# A nanobody interface on an Ecp2 effector domain

A phenylalanine on a loop of the target, an Ecp2 effector protein domain-containing protein, rests against the framework of the nanobody examined here. Nearby, the nanobody's complementarity-determining regions (CDRs) reach across the target's strands. All structures and changes in binding are computational predictions, not laboratory measurements.

Target sequence: MHISLSSTVASLAALATLATPSSAFVMRIYDSGDCSGASRSVNVWDNTCATPGGFRSFTPTTYGTNHQRMYFFSPGNCGDIFNVLKEGWADGGGSLKIGTCYGFGNQVANAAASYYTA

Starting binder: QVQLQESGGGLVQPGGSLRLSCAASGFTIRDYQMYWVRQAPEKGLEWVSVILYDTGDTWYADSVKGRFTVSRDNAKNTLYLQMNSLKPEDAAQYYCAKLEFDSRGKSHLVRGQGTQVTVSS

In silico complex, binder last:
Amino acid sequence: MHISLSSTVASLAALATLATPSSAFVMRIYDSGDCSGASRSVNVWDNTCATPGGFRSFTPTTYGTNHQRMYFFSPGNCGDIFNVLKEGWADGGGSLKIGTCYGFGNQVANAAASYYTA
Amino acid sequence: QVQLQESGGGLVQPGGSLRLSCAASGFTIRDYQMYWVRQAPEKGLEWVSVILYDTGDTWYADSVKGRFTVSRDNAKNTLYLQMNSLKPEDAAQYYCAKLEFDSRGKSHLVRGQGTQVTVSS
């Protein structure tokens, strides 16, 4: 239950700060299967679905919130738990580690989501 | 103990509607993404819908998009599936489900006993 919410911002008198922070699992995604060559950074915010275009490998660069779990989907939507190419903890507590390259074999991921999972 | 109990299934004519309910106990459904899945005879489980933690965003399988609506009532700890414009191919045992993880970190669905939806021509 925890994070739900929101607002944990500390103190900002500031303006607004920009958006109140939300946590994201951040990764670089690659057209290659071995994290080489062209890449771009993608934020997958808590409890959201990112559809950044197809990619064959990725390297995490920032962990997401505790109890968030990443799912990487072959189709371009994030609902079909039966068509998941890879899953793992977004928060560093499992097999997905910052700096490590992960691929999908001969397949292409077309969506990635971070979902709360206790 | 996590428990899910589906109800609301029945026999309906093509074009008809049903509303399925899923009462949850042992956990608070608002804190988890919750699924509807279904199984027709001699077929595997098919994903139908999900409602996401906290935001309440919803996603649907293409085969039901525009006809089915998932929702939840957090005060009653209950998940719903409104099914409209039912077709013979929607006939199946419907389950609500929650993800859990085994000791190796692999996910699996914990579902209830299911409720049967039959669409007769």

Numbering is sequential along each chain and follows no antibody scheme. The phenylalanine is target F82, initially surrounded by binder V37, L45, W47 and L109. Each round makes one edit to the running best and is compared with it.

## CDR1 and CDR3 against the strands

Round 1 makes Q33F in CDR1, where the glutamine lies against target Y115. Predicted binding is weaker, and the model cannot place the variant reliably. A rigid ring without hydrogen-bonding groups may suit this spot poorly, but there are no dependable contacts to confirm it.

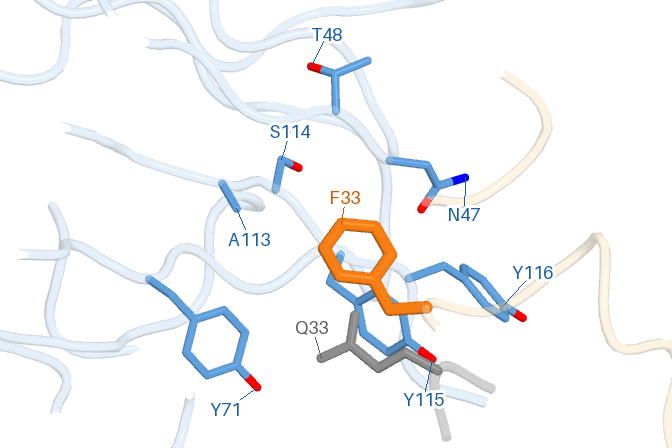
Q33F near target N47, Y115 and Y116, with the old side chain in gray, the new one in orange and target residues in blue. Here and below, any dashes link polar atoms that lie close in one sampled model; a bond that most other predictions lack is treated as absent in the text.

Round 2 introduces F101I in CDR3, replacing a ring that touches target R69, W89 and T117. Predicted binding is much stronger, and the variant becomes the running best. The isoleucine keeps R69 and T117, while binder S107 gains packing and a hydrogen bond with target Y71. The smaller side chain may let CDR3 settle more closely onto the strands.

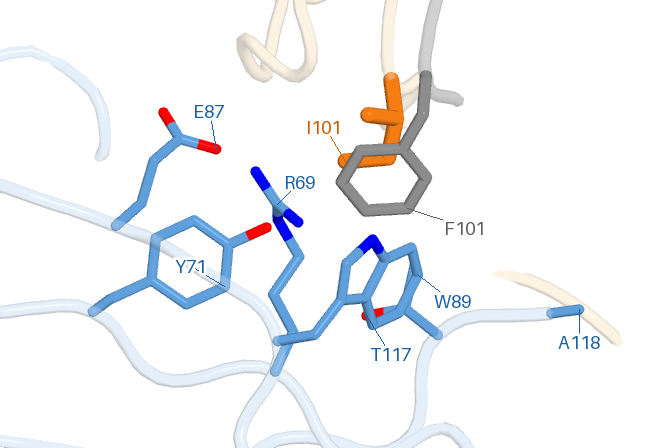
F101I among target R69, Y71, W89 and T117.

## Around the target's I81–F82 loop

In round 3, L99F changes a CDR3 leucine that rests on target I81. By the model, the variant is less likely to bind. The ring retains I81 and reaches target Y71, and binder V50, Y53 and W59 pick up target G79, N47 and N77, respectively. These added contacts do not explain the decline.

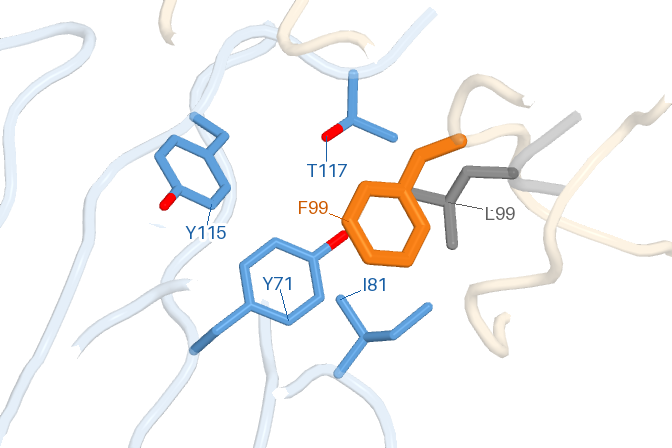
L99F beside target Y71 and I81.

Round 4 tests L109W at another CDR3 leucine, this one touching target I81 and F82. Predicted binding falls sharply, and no trustworthy arrangement of the complex emerges. Since the binder's framework also gathers around F82, there may be too little room for an indole.

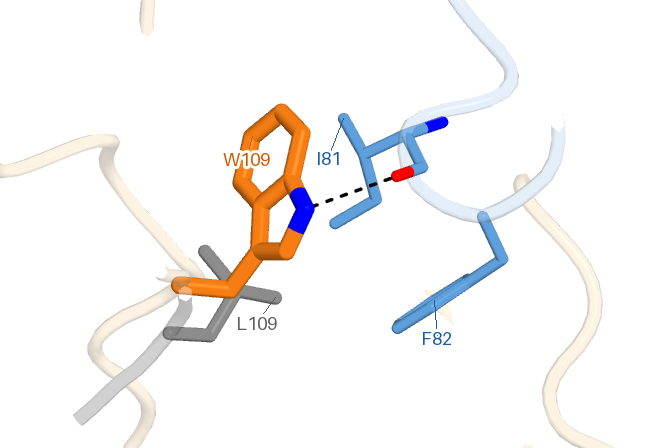
L109W with target I81 and F82.

Round 5 makes S107P in CDR3. The serine lies against target Y71 and hydrogen-bonds to Y71 and E87, with its backbone also bonding to E87. The model finds the variant far less likely to bind. The binder shifts, bringing proline onto target I81 and F82, while binder Y35 loses its packing with I81 and binder V37 and L45 leave F82. Proline has neither a hydroxyl nor a backbone NH, so it probably cannot hold CDR3 in its former place.

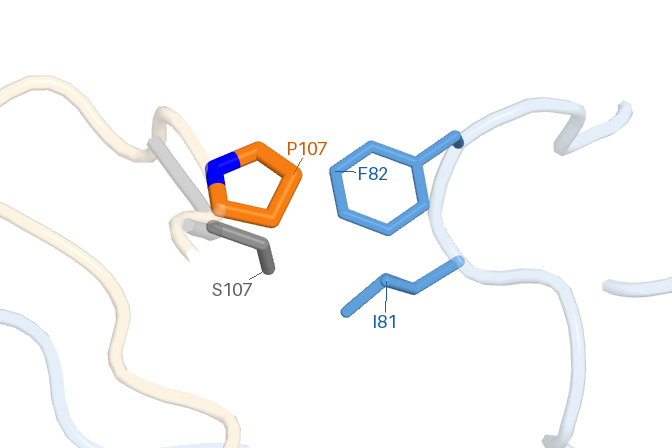
S107P near target I81 and F82, with the old binder laid onto the new pose.

In round 6, Y35A replaces the CDR1 tyrosine that leans on target I81. Binding is predicted to be much weaker, and the binder's placement becomes uncertain. A methyl group presumably cannot span the distance to I81 that the ring covers.

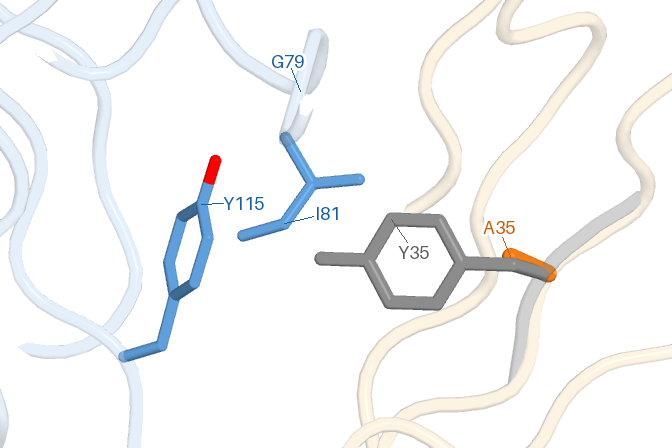
Y35A near target G79, I81 and Y115, with the variant laid onto the earlier design's pose.

Round 7 applies S107N to the serine that bonds with target Y71 and E87. The result is a large loss in predicted binding. Asparagine still hydrogen-bonds to both and also touches target I81, but the backbone bond to E87 disappears. Its extra length may hold the main chain away from the target, which suggests that polarity alone is insufficient here.

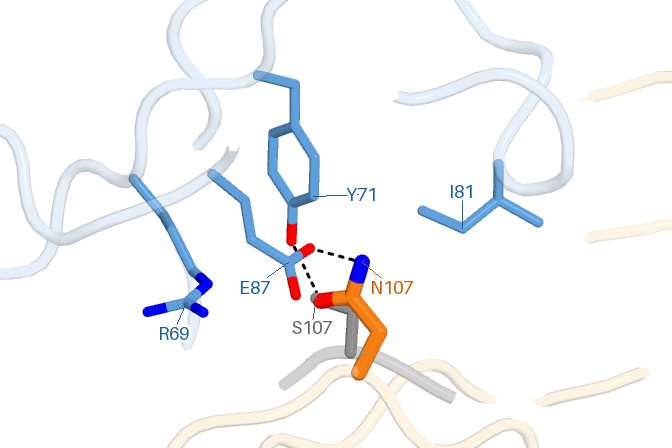
S107N among target Y71, I81 and E87.

Round 8 brings L109Y to the leucine beside target I81 and F82. This variant is far less likely to bind, according to the model, which offers no reliable structure for the complex. The tyrosine ring may be too long and flat for the space that leucine fills.

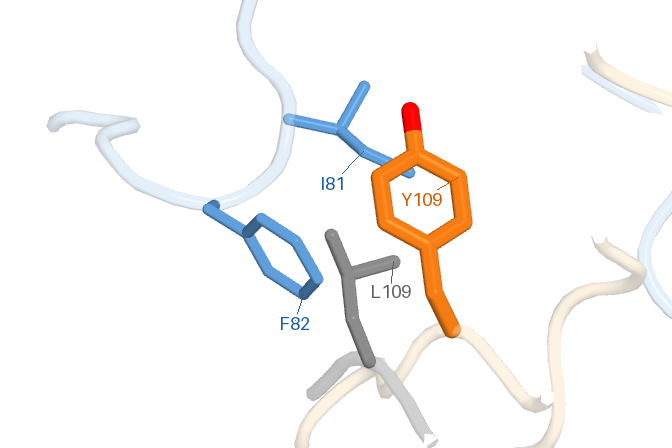
L109Y next to target I81 and F82.

## CDR2 and the neighbouring loop contacts

Round 9 makes W59Q in CDR2, where tryptophan spreads over target T48, C49, C78, A113 and Y115. Predicted binding weakens. Of that patch, glutamine keeps only C78, adding a hydrogen bond to its backbone, and binder Y53 gains contact with target N47. The polar bond apparently does not repay the loss of the indole's broad surface.

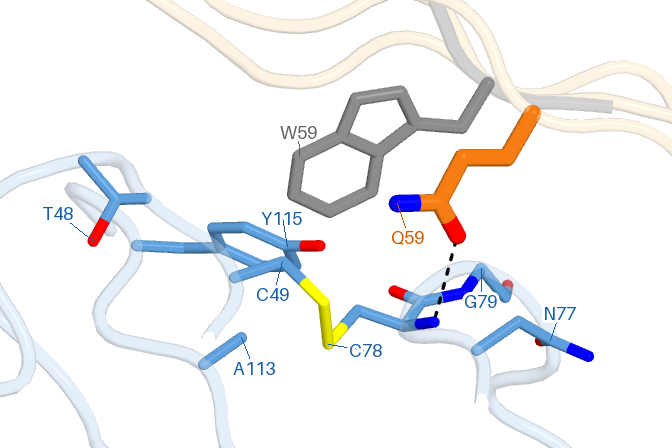
W59Q against target T48, C49, C78, A113 and Y115.

In round 10, L109P replaces the leucine contacting target I81 and F82. Modelled binding is much weaker, with no dependable binding geometry. Proline is shorter than leucine and constrains the backbone, so it may leave the pair poorly covered or distort this end of CDR3.

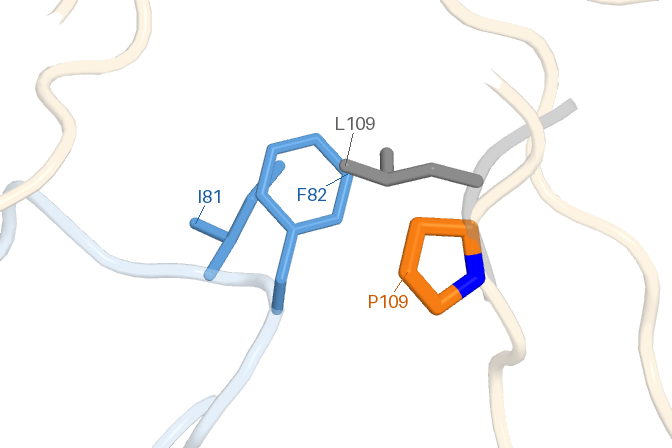
L109P alongside target I81 and F82.

Round 11 tests Y53W at the CDR2 tyrosine lying on target Y116. The model rates binding as far less likely and leaves the binder's position unresolved. One plausible reading is that this part of CDR2 cannot accommodate a larger ring.

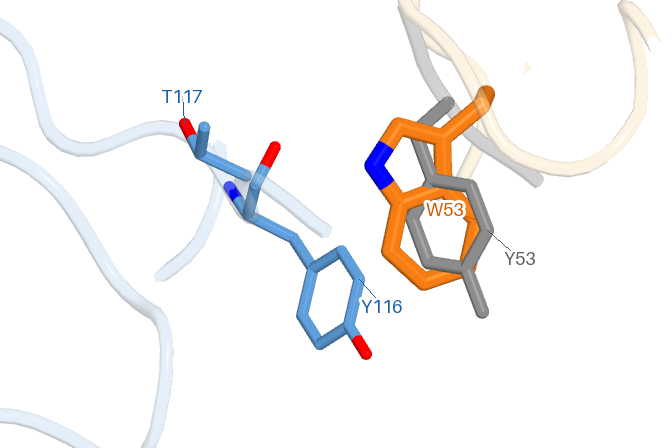
Y53W near target Y116 and T117, with the variant laid onto the earlier design's pose.

Round 12 makes L52I at the adjacent leucine, which touches target Y115. Predicted binding is essentially unchanged, and the running best keeps leucine. Isoleucine preserves the Y115 contact, and both it and binder Y53 reach target N47. The isomers seem to offer equivalent hydrophobic cover despite their different branching.

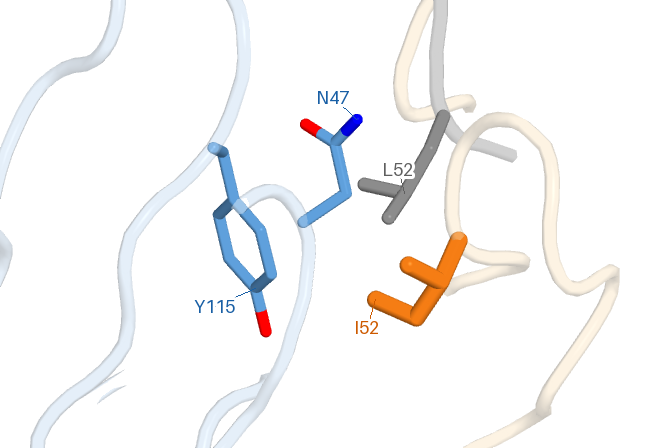
L52I beside target N47 and Y115.

Round 13 introduces L109F, again at the leucine against target I81 and F82. Predicted binding drops steeply, and the model settles on no convincing complex. Phenylalanine has no polar group, so the likelier difficulty shared by the replacements at this position is shape: neither an aromatic ring nor proline reproduces leucine's fit.

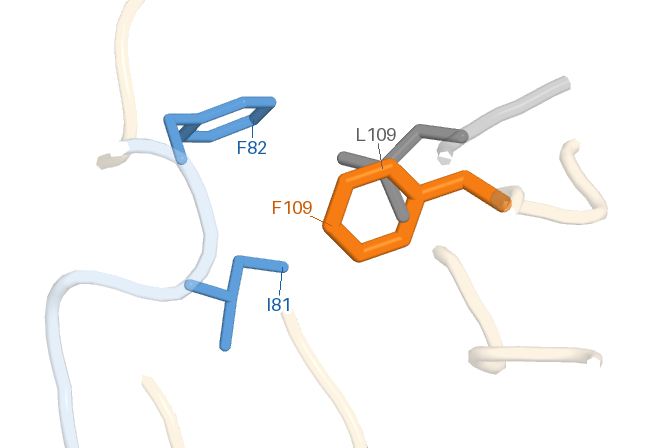
L109F by target I81 and F82.

In round 14, Y35F removes the hydroxyl from the tyrosine on target I81. By the model, the variant is about as likely to bind, and the edit is not carried forward. The ring keeps I81 and adds target G79 and Y115. Binder Q33 gains a hydrogen bond to target N47, and binder W47 and V50 meet target N77 and G79, respectively. Set beside Y35A, this suggests that the ring matters and the hydroxyl is dispensable.

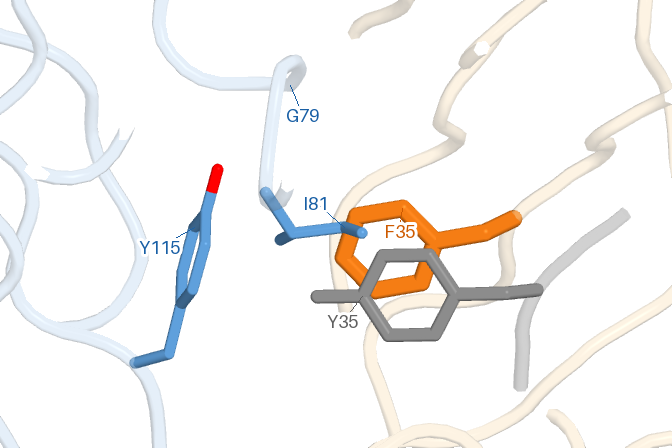
Y35F among target G79, I81 and Y115.

## CDR3 at the target's R69

Round 15 makes G105D at a CDR3 glycine whose backbone hydrogen-bonds to target R69. Predicted binding is stronger, and G105D joins F101I in the running best. Aspartate retains the backbone bond while forming a salt bridge with R69 and a hydrogen bond to target W89. The gain probably comes from placing a carboxylate where a positive charge and an indole NH are both within reach.

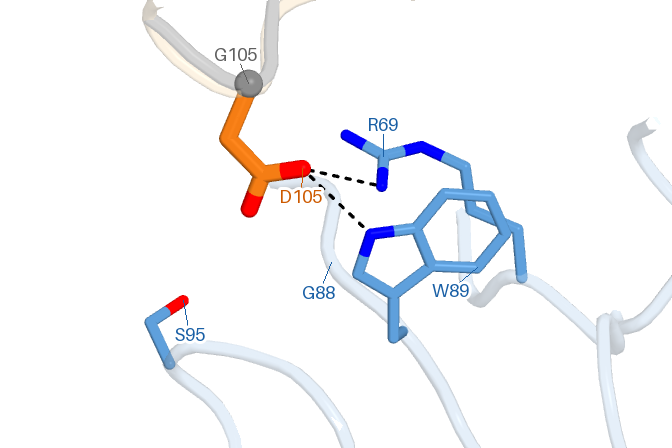
G105D with target R69 and W89.

## CDR2 over the target's Y115 and Y116

Round 16 applies W59Q to this updated binder, whose tryptophan still covers target T48, C49, C78, A113 and Y115. Once more, the model finds binding less likely. Glutamine touches C78 and bonds to the backbones of target C78 and G79, while binder D62 loses its hydrogen bond to target N77. The same outcome in both backgrounds supports a need for broad packing here.

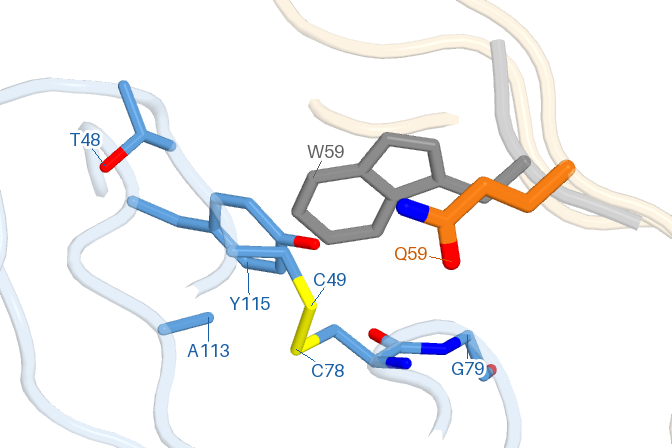
W59Q near target C49, C78, G79 and Y115.

In round 17, Y53P replaces the tyrosine resting on target Y116. The variant is more likely to bind, by the model, and becomes the running best. Proline maintains the Y116 contact, binder Q33 gains a hydrogen bond to target T117, and binder L52 reaches target N47. Packing is lost between binder W59 and target A113, and between binder S107 and target Y71. Given the result with tryptophan, a compact residue may seat CDR2 more comfortably, and proline may also steady the loop.

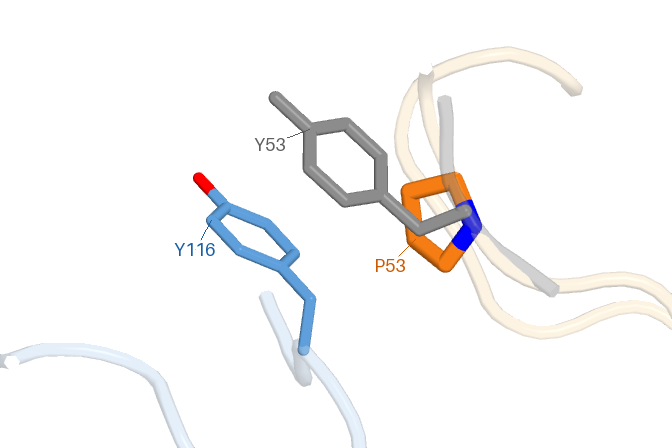
Y53P against target Y116.

## The target's Y71, E87 and I81

Round 18 makes S107P in the current background, where serine bonds to target Y71 and E87 through its side chain and to E87 through its backbone. Predicted binding is far weaker. Proline lies against target R69, Y71 and E87 without those bonds. Binder R104 gains contact with target W89 and a salt bridge to target D91, but binder W59 leaves target T48, C78 and Y115. As in round 5, removing the serine's bonds appears to disturb distant parts of the interface.

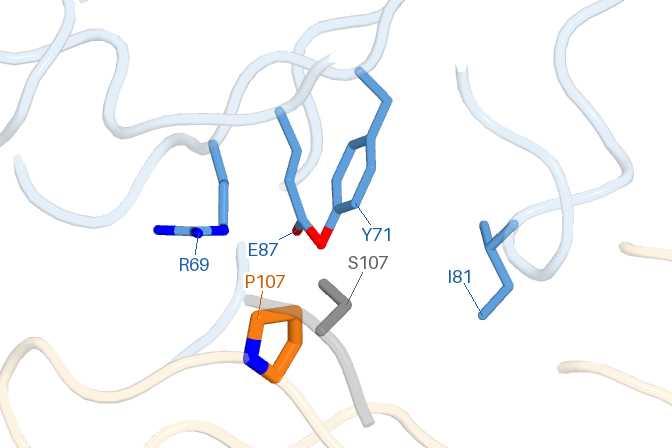
S107P among target R69, Y71 and E87.

Round 19 tests Y35I at the tyrosine contacting target I81. The model judges this variant much less likely to bind. Isoleucine makes no consistent contact with the target, and binder Y32 leaves target A118. The hydrogen bonds from binder Q33 to target T117 and from binder W47 to the target's G79 backbone also vanish. Hydrophobicity without the reach of an aromatic ring seems inadequate at this position.

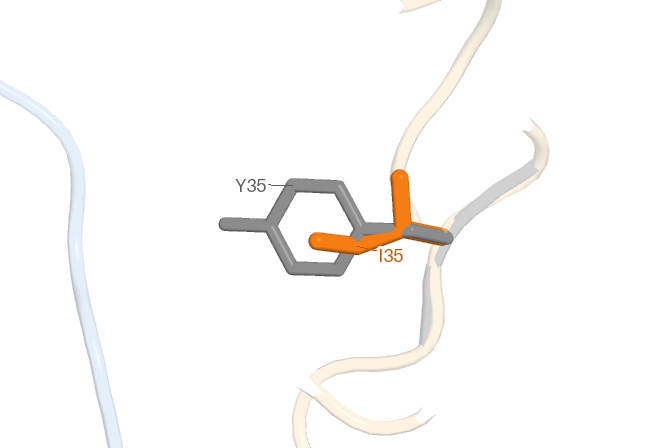
Y35I, with the old binder laid onto the new pose and no target residue near enough to be drawn.

## The interface as a whole

The best design overall is F101I+G105D+Y53P. Its predicted binding is much stronger than that of the starting binder, and its interface is modelled with confidence.

Final binder: QVQLQESGGGLVQPGGSLRLSCAASGFTIRDYQMYWVRQAPEKGLEWVSVILPDTGDTWYADSVKGRFTVSRDNAKNTLYLQMNSLKPEDAAQYYCAKLEIDSRDKSHLVRGQGTQVTVSS

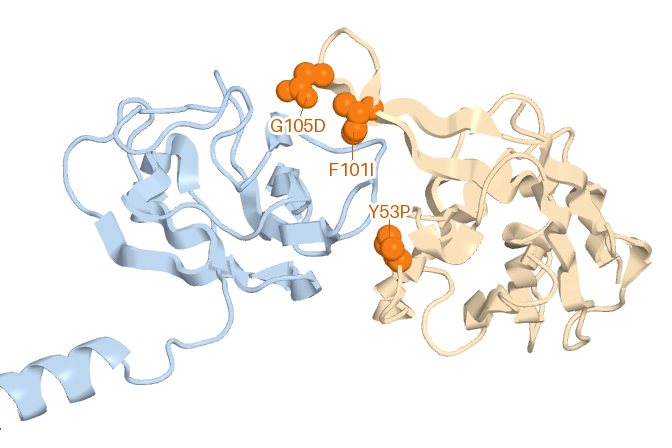
The whole final complex, with the target in pale blue, the binder in pale orange and the side chains of F101I+G105D+Y53P as orange spheres.

The predictions favor a closely fitted hydrophobic surround for target I81 and F82. The binder supplies it with leucines at 99 and 109, tyrosine or phenylalanine at 35, and framework V37, L45 and W47, which are not varied here. Around target Y115 and Y116, the preferred binder residues are glutamine at 33, leucine or isoleucine at 52, a compact proline at 53 and a broad tryptophan at 59. Along target R69, Y71, E87 and W89, CDR3 does best with isoleucine at 101, a negatively charged aspartate at 105 and a small serine at 107 that bonds through both side chain and backbone.

The same predictions argue against aromatic rings at binder positions 33, 99, 101 and 109, tryptophan at 53, proline at 107 or 109, and asparagine at 107. They also disfavor giving up the rings at 35 and 59. Extra contacts alone are a poor guide: in the model, this target favors side chains that fit their own space while leaving the loop packing and the backbone bond to its E87 intact.